Client: The target is a CAP domain-containing protein from Streptomyces: MVNTERARQGCKPVTVNAKLQAAAQAHSDDMAARNYYEHDTPEGVGPGARMTAAGYHWSTWGENIYKSPKDAQTAMDGWMKSPGHRDNILNCAFKEIGVGINMSANGPWWTQDFGAAS

The starting binder is a nanobody: QLQLVESGGGLVQPGGSLRLSCEASGFVSLIAFMGWYRQAPGKQRELVAFITTRGSIHYADSVKGRFTISRDNAKNTVYLQMNSLRPEDTAIYYCAAEVRIGYRGTQYWGKGTPVTVSS

Co-folded model of the target and the binder:
């Protein structure tokens, strides 16, 4: 779904990166476990720091998060209606993606991490 | 524009110590975290340590217990205290900073300061 929208923009497709996926999944799990909805953890650890700690060596990154969508299409529709989130999806500089989903009862929780390797 | 200037590198014997400094200037209010990477000859650049503006710290396993990262917010400066140095710590050490606007980030790099650990 992400690559369909990127193709309309003329961007190359992003490919899944395991380290971005691990970082994205851990963030979705942490938001669910501690019941917060923010890019930064309560300790102030942001997306770039989490990606770096996961071993992803980025030159640039972007992150979208979303709470409550029950499926991927609903999450994607919401992000595409939001200019800031849409800009991450349509940013042709990104080459890689990781997605984390937590389906806990207080969610679901979605994290979408984009990167360009340095 | 953000500029990062490293200092404190040099030649030291095994078991010795060095303290690296990295001073940031320019768009310093947008920095989310700063840290140190290193690149030895023929190796890929690797993370050494970082510290966020709120004080969260991360170390690579290879340096835990020997290196300490700290910062001085008034001077926009990050320090790396390197103790118990080993020959395998020989590398060019680069300061790095993340500039963050909202939920996007971009990394900036210093020019590097060489560290040689040799008898």
């Amino acid at each position: 779904m992400v690559n369909t929208e990127r193709a309309r923009q003329g961007c190359k497709p992003v490919t899944v990166n395991a380290k971005l996926q691990a970082a994205a999944q851990a963030h979705s799990d942490d938001m669910a476990a501690r019941n917060y909805y923010e890019h930064d953890t309560p300790e102030g650890v942001g997306p770039g720091a989490r990606m770096t700690a996961a071993g992803y060596h980025w030159s640039t990154w972007g992150e979208n998060i979303y709470k409550s969508p029950k499926d991927a299409q609903t999450a994607m529709d919401g992000w595409m209606k939001s200019p800031g989130h849409r800009d991450n999806i349509l940013n042709c500089a990104f080459k890689e993606i990781g997605v984390g989903i937590n389906m806990s009862a207080n969610g679901p929780w979605w994290t979408q991490d984009f990167g360009a390797a340095s | 524009q953000l500029q990062l200037v490293e200092s404190g590198g040099g030649l030291v014997q095994p078991g010795g110590s060095l303290r690296l400094s990295c001073e940031a200037s320019g768009f310093v209010s947008l920095i989310a975290f700063m840290g140190w990477y290193r690149q030895a000859p023929g190796k890929q650049r690797e993370l050494v340590a970082f510290i966020t503006t709120r004080g969260s710290i991360h170390y690579a396993d290879s340096v835990k217990g020997r290196f300490t990262i700290s910062r001085d917010n008034a001077k926009n400066t990050v320090y790396l205290q390197m103790n118990s140095l080993r020959p395998e710590d020989t590398a060019i050490y680069y300061c790095a900073a993340e500039v963050r606007i909202g939920y996007r980030g971009t990394q900036y790099w210093g020019k590097g300061t060489p560290v040689t650990v040799s008898s």

Where do they meet?

Consultant: With each chain numbered sequentially, the site centres on target strand S59 to E63. The binder's CDR3 pairs with it backbone to backbone and reaches target D40, W58 and N88. CDR1, CDR2 and framework L47 cover a target helix bearing A49, T52 and A53, and CDR2 also meets the target loop around E43. Every structure and binding outcome here is a computer prediction, not a measurement.

Client: What does the first trial, F33W in CDR1, do?

Consultant: It is predicted to be neutral, so F33 stays. Phenylalanine rests against target G48, A49 and W58, while tryptophan trades G48 for target T52, and binder Q107 gains a hydrogen bond to the W58 backbone. Either aromatic ring seems to suit this surface.

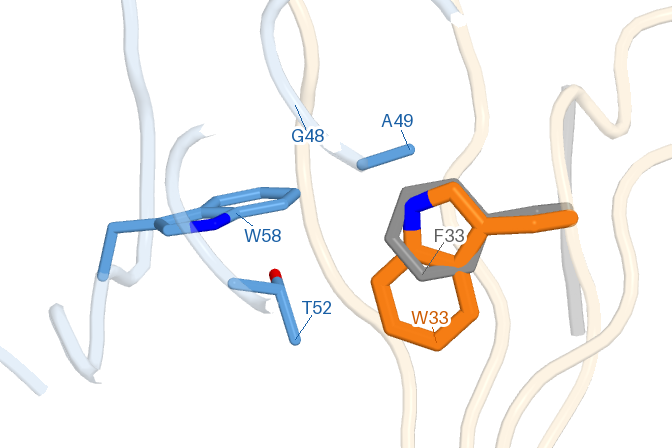
F33W beside target G48, A49, T52 and W58, with the old side chain gray, the new one orange and target residues blue. Here and below, any dashes link polar atoms that lie close in one sampled model; the text goes by what most predictions agree on, which may be fewer bonds.

Client: How about E98M/R100H/R104E in CDR3?

Consultant: That variant is predicted to bind far worse. In the starting binder, E98 hydrogen-bonds to target W61, while R100 and R104 form salt bridges with target D40 and D87. The variant has no reliable placement. Losing those charge pairs is a plausible cause, but no single replacement can be blamed.

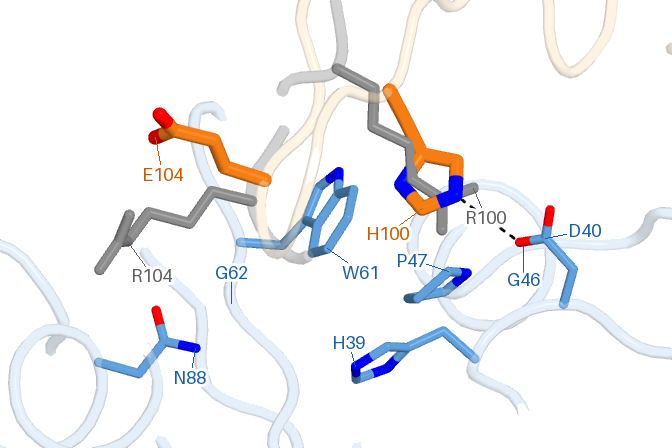
R104E and R100H, with target residues including D40, W61 and N88.

Client: And S56I/E98V/R100V, across CDR2 and CDR3?

Consultant: The modelled interface deteriorates sharply. Binder S56 originally hydrogen-bonds to the backbone of target E43, and E98 and R100 make polar contacts with target W61 and D40. Hydrocarbon side chains cannot supply such bonds, which may explain the result, though the new contacts are too uncertain to describe.

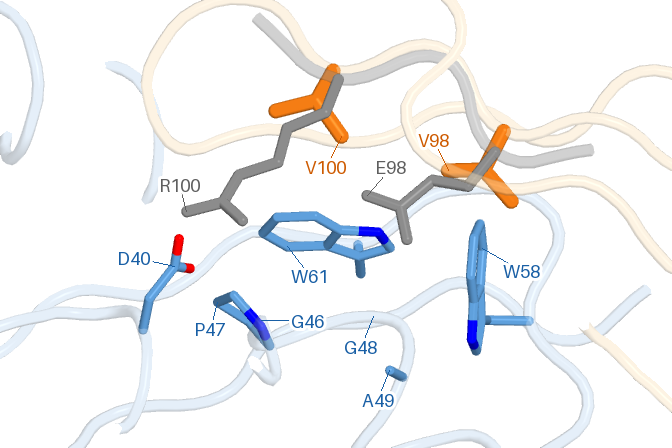
E98V and R100V near target D40, W58 and W61.

Client: What happens with R100H alone?

Consultant: Predicted binding is far worse, with no dependable pose. Arginine lies against target W61 while pairing with target D40. Histidine is shorter and mostly uncharged, so it probably cannot do both jobs. This replacement is enough for a large loss, although that does not clear its earlier companions.

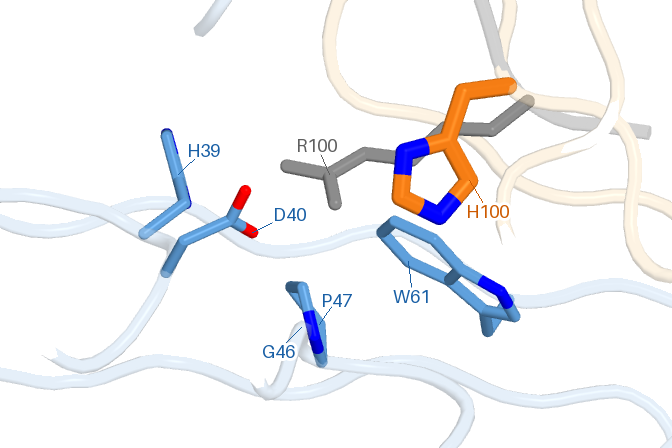
R100H with target H39, D40, P47 and W61.

Client: And R100T at the same position?

Consultant: It is predicted to be deleterious, though less severely. Threonine lacks the charge for target D40 and probably the reach to cover target W61. Neither this variant nor R100H is placed with confidence, so contacts cannot explain why threonine costs less.

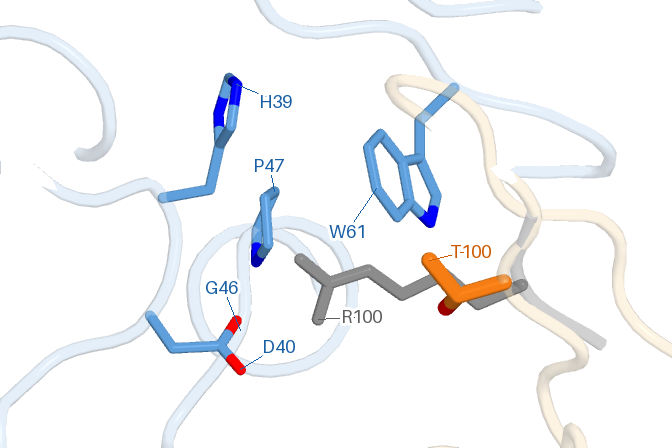
R100T with target H39, D40, P47 and W61.

Client: What about G105R, further along CDR3?

Consultant: This one is predicted to bind far worse. The backbone of binder G105 hydrogen-bonds to target T60 and W61, and the variant finds no convincing arrangement. My inference is that such a close approach to the strand depends on glycine's small size or flexibility.

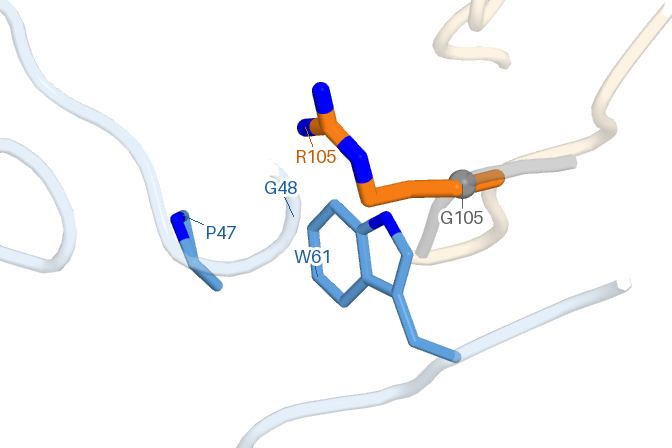
G105R, with the variant laid onto the earlier design's pose, beside target P47, G48 and W61.

Client: How does Y103N, also in CDR3, fare?

Consultant: The modelled interface improves, making this the running best. Tyrosine lies against target H39, G84, H85 and N88 and hydrogen-bonds to the H85 backbone. Asparagine keeps only H39 from that group, but preserves the backbone pairing with target E63 and adds another hydrogen bond to that backbone. Binder Q107 also settles against target S59. A compact polar residue may serve the strand pairing better than a large ring.

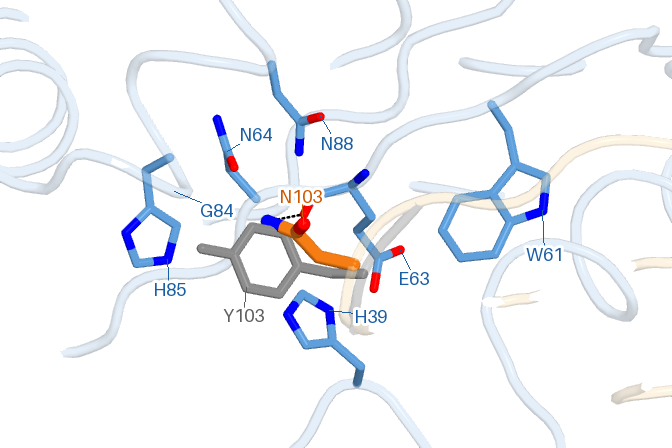
Y103N among target H39, E63, G84, H85 and N88.

Client: With N103 carried forward, what does R100L/R104N/T106Y do in CDR3?

Consultant: It is predicted to be strongly deleterious. The replacements remove the arginines that pair with target D40 and D87, and put a large ring where binder T106 only grazes target W58 to T60. No trustworthy pose results. Losing R100 could be sufficient, judging by its single replacements.

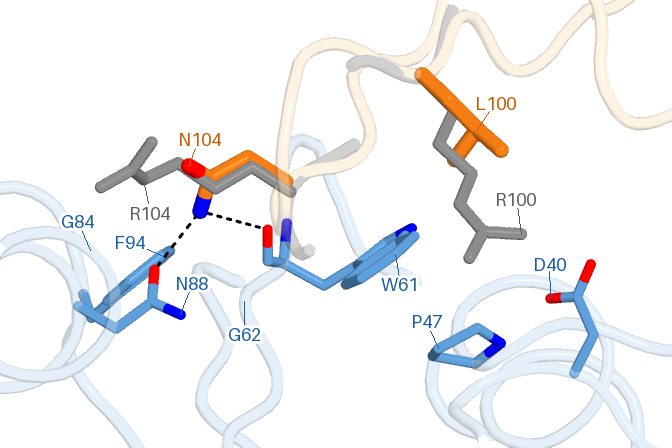
R104N and R100L near target D40, W61, G84 and N88.

Client: And R54F/R100N, in CDR2 and CDR3?

Consultant: The pair is predicted to bind far worse than the running best. Binder R54 hydrogen-bonds to the backbone of target P42 and touches target G44. A phenylalanine side chain cannot make that bond, and asparagine cannot replace the salt bridge to target D40. With the new pose uncertain and R100 gone, this says little about position 54.

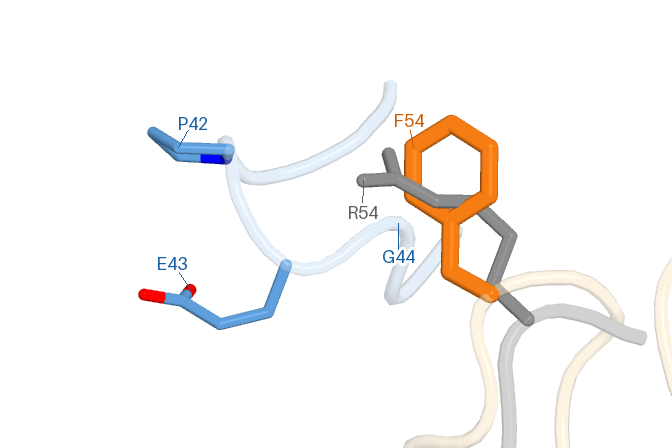
R54F beside target P42, E43 and G44.

Client: What about T52Y, in the binder's own CDR2?

Consultant: The modelled interface deteriorates greatly. Binder T52 only brushes target A49, yet with tyrosine the nanobody has no reliable placement. The ring may be too bulky so near the helix, since a light contact need not mean spare room.

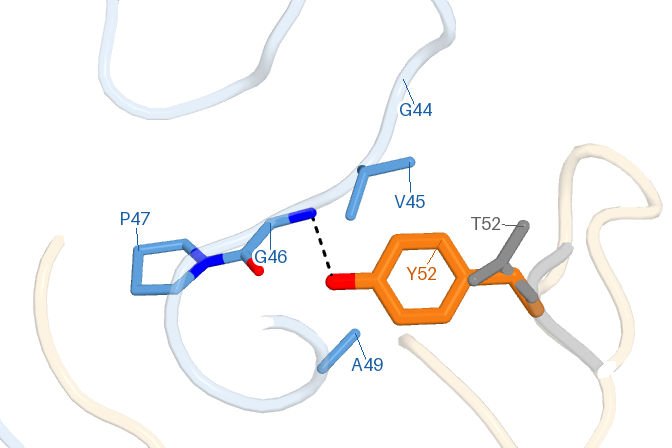
Binder T52Y near target G44, V45, G46, P47 and A49.

Client: How does S56V/E98D, in CDR2 and CDR3, turn out?

Consultant: It is predicted to bind far better and becomes the running best. Binder S56 by now only skims target E43 and V45, whereas valine makes a hydrophobic contact with V45. Aspartate keeps glutamate's contacts with target W58 and W61, including the W61 hydrogen bond, on a shorter side chain. Binder R54 also gains contact with target E43, and binder N103 a hydrogen bond to target N64. The surfaces may fit more closely, but the credit cannot be divided between the replacements.

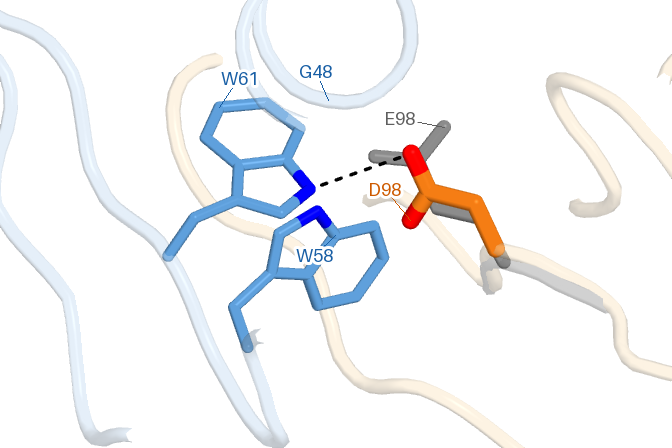
E98D with target G48, W58 and W61.

Client: Building on that, what does N103S/R104T/Q107M do in CDR3?

Consultant: The combination is predicted to be beneficial and is carried forward. Serine retains the contact with target H39 and the backbone pairing with E63, exchanging asparagine's other hydrogen bonds for one to target N88. Binder position 104 gives up N88 and bonds to the backbone of target W61. Methionine, like glutamine, lies on target W58 and pairs with the S59 backbone, while binder F33 gains contact with target T52. Short hydroxyl side chains may suit the strand's edge, though none of these replacements is isolated.

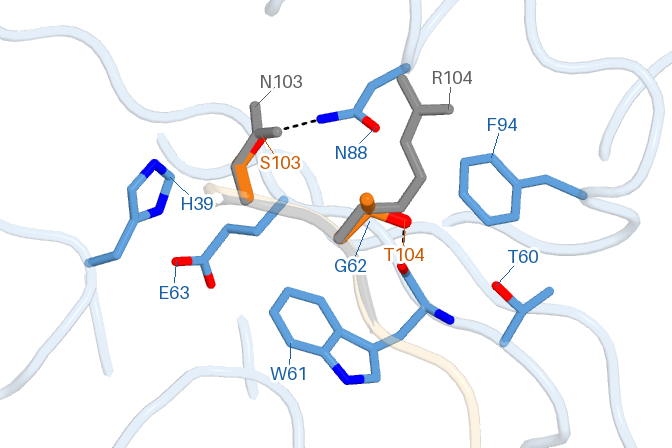
N103S and R104T near target H39, W61, E63 and N88.

Client: What about R54I/S103I, in CDR2 and CDR3?

Consultant: That variant is predicted to bind worse. Binder I54 keeps target G44 but loses E43 and the bond to P42. Binder I103 touches target H39, G84, H85 and N88, much as tyrosine does, but loses serine's hydrogen bond to N88. The extra packing apparently fails to compensate, and either replacement could be responsible.

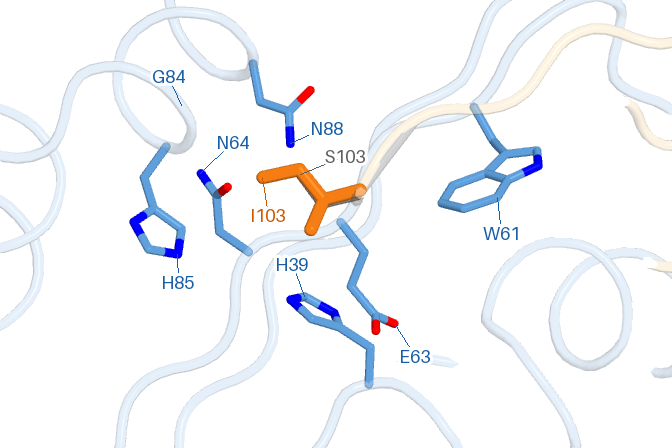
S103I among target H39, E63, G84, H85 and N88.

Client: And R54K by itself?

Consultant: Predicted binding is about the same, so R54 stays. Lysine loses the bond to target P42 and only lightly meets target E43 and G44. Those arginine contacts therefore look dispensable, at least while a positive charge remains near the acidic E43.

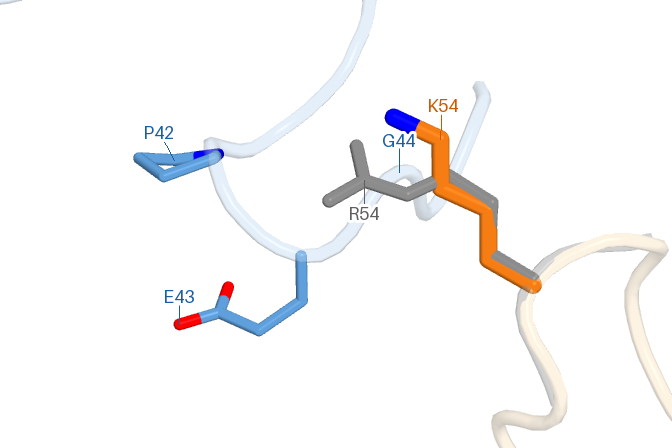
R54K beside target P42, E43 and G44.

Client: How does R100H/S103R/T104L in CDR3 compare?

Consultant: The modelled interface deteriorates substantially. Binder H100 still touches target W61 but has no salt bridge to D40. Binder R103 meets target G84 in place of H39, E63 and N88, and binder L104 loses the bond to the W61 backbone. Binder D98 also stops packing against W61. Together these changes suggest that CDR3 loosens along the strand.

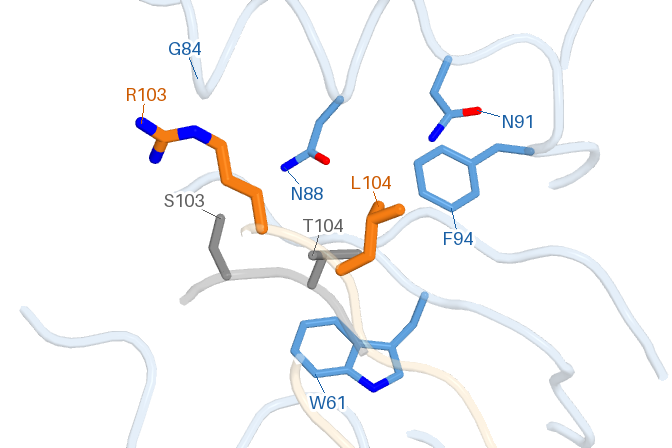
S103R and T104L, with the old binder laid onto the new pose, near target W61, G84, N88, N91 and F94.

Client: And F33V/G105N, in CDR1 and CDR3?

Consultant: It is predicted to be highly deleterious. Valine removes the ring spanning target G48, A49, T52 and W58, while asparagine adds a side chain where glycine bonds to target T60 and W61. The new pose is unresolved. The outcome agrees with G105R, but F33V may contribute too.

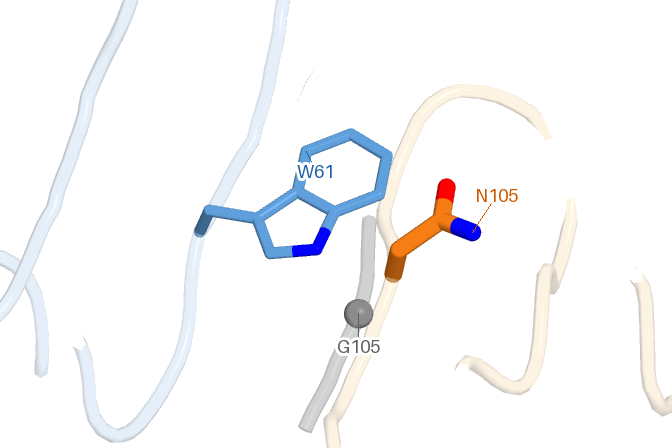
G105N beside target W61.

Client: Which design ranks highest overall?

Consultant: The one carrying S56V/E98D/Y103S/R104T/Q107M, which is predicted to bind far better than the start and has a confidently modelled interface.

Its sequence is: QLQLVESGGGLVQPGGSLRLSCEASGFVSLIAFMGWYRQAPGKQRELVAFITTRGVIHYADSVKGRFTISRDNAKNTVYLQMNSLRPEDTAIYYCAADVRIGSTGTMYWGKGTPVTVSS

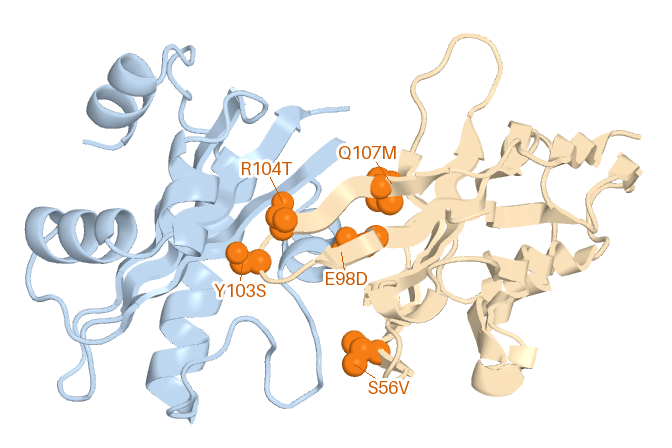
The whole final complex, with the target pale blue, the binder pale orange and side chains that differ from the start as orange spheres.

Client: So what does this target want from a binder?

Consultant: The predictions favor a CDR3 paired closely with target strand S59 to E63. Single replacements support arginine at binder position 100, spanning target D40 and W61, glycine at 105, and a small polar residue at 103. Combined replacements support aspartate at 98, threonine at 104 and methionine at 107 around the target's W58 and W61, plus valine at 56 against target V45.

They also favor keeping an aromatic residue at binder position 33, while 54 accepts arginine or lysine. Binder L47, F50 and H58 cover the target helix, but no trial varies them. The changes to avoid are replacing R100, adding bulk at binder 52 or 105, and giving up polar contacts merely for more hydrophobic packing.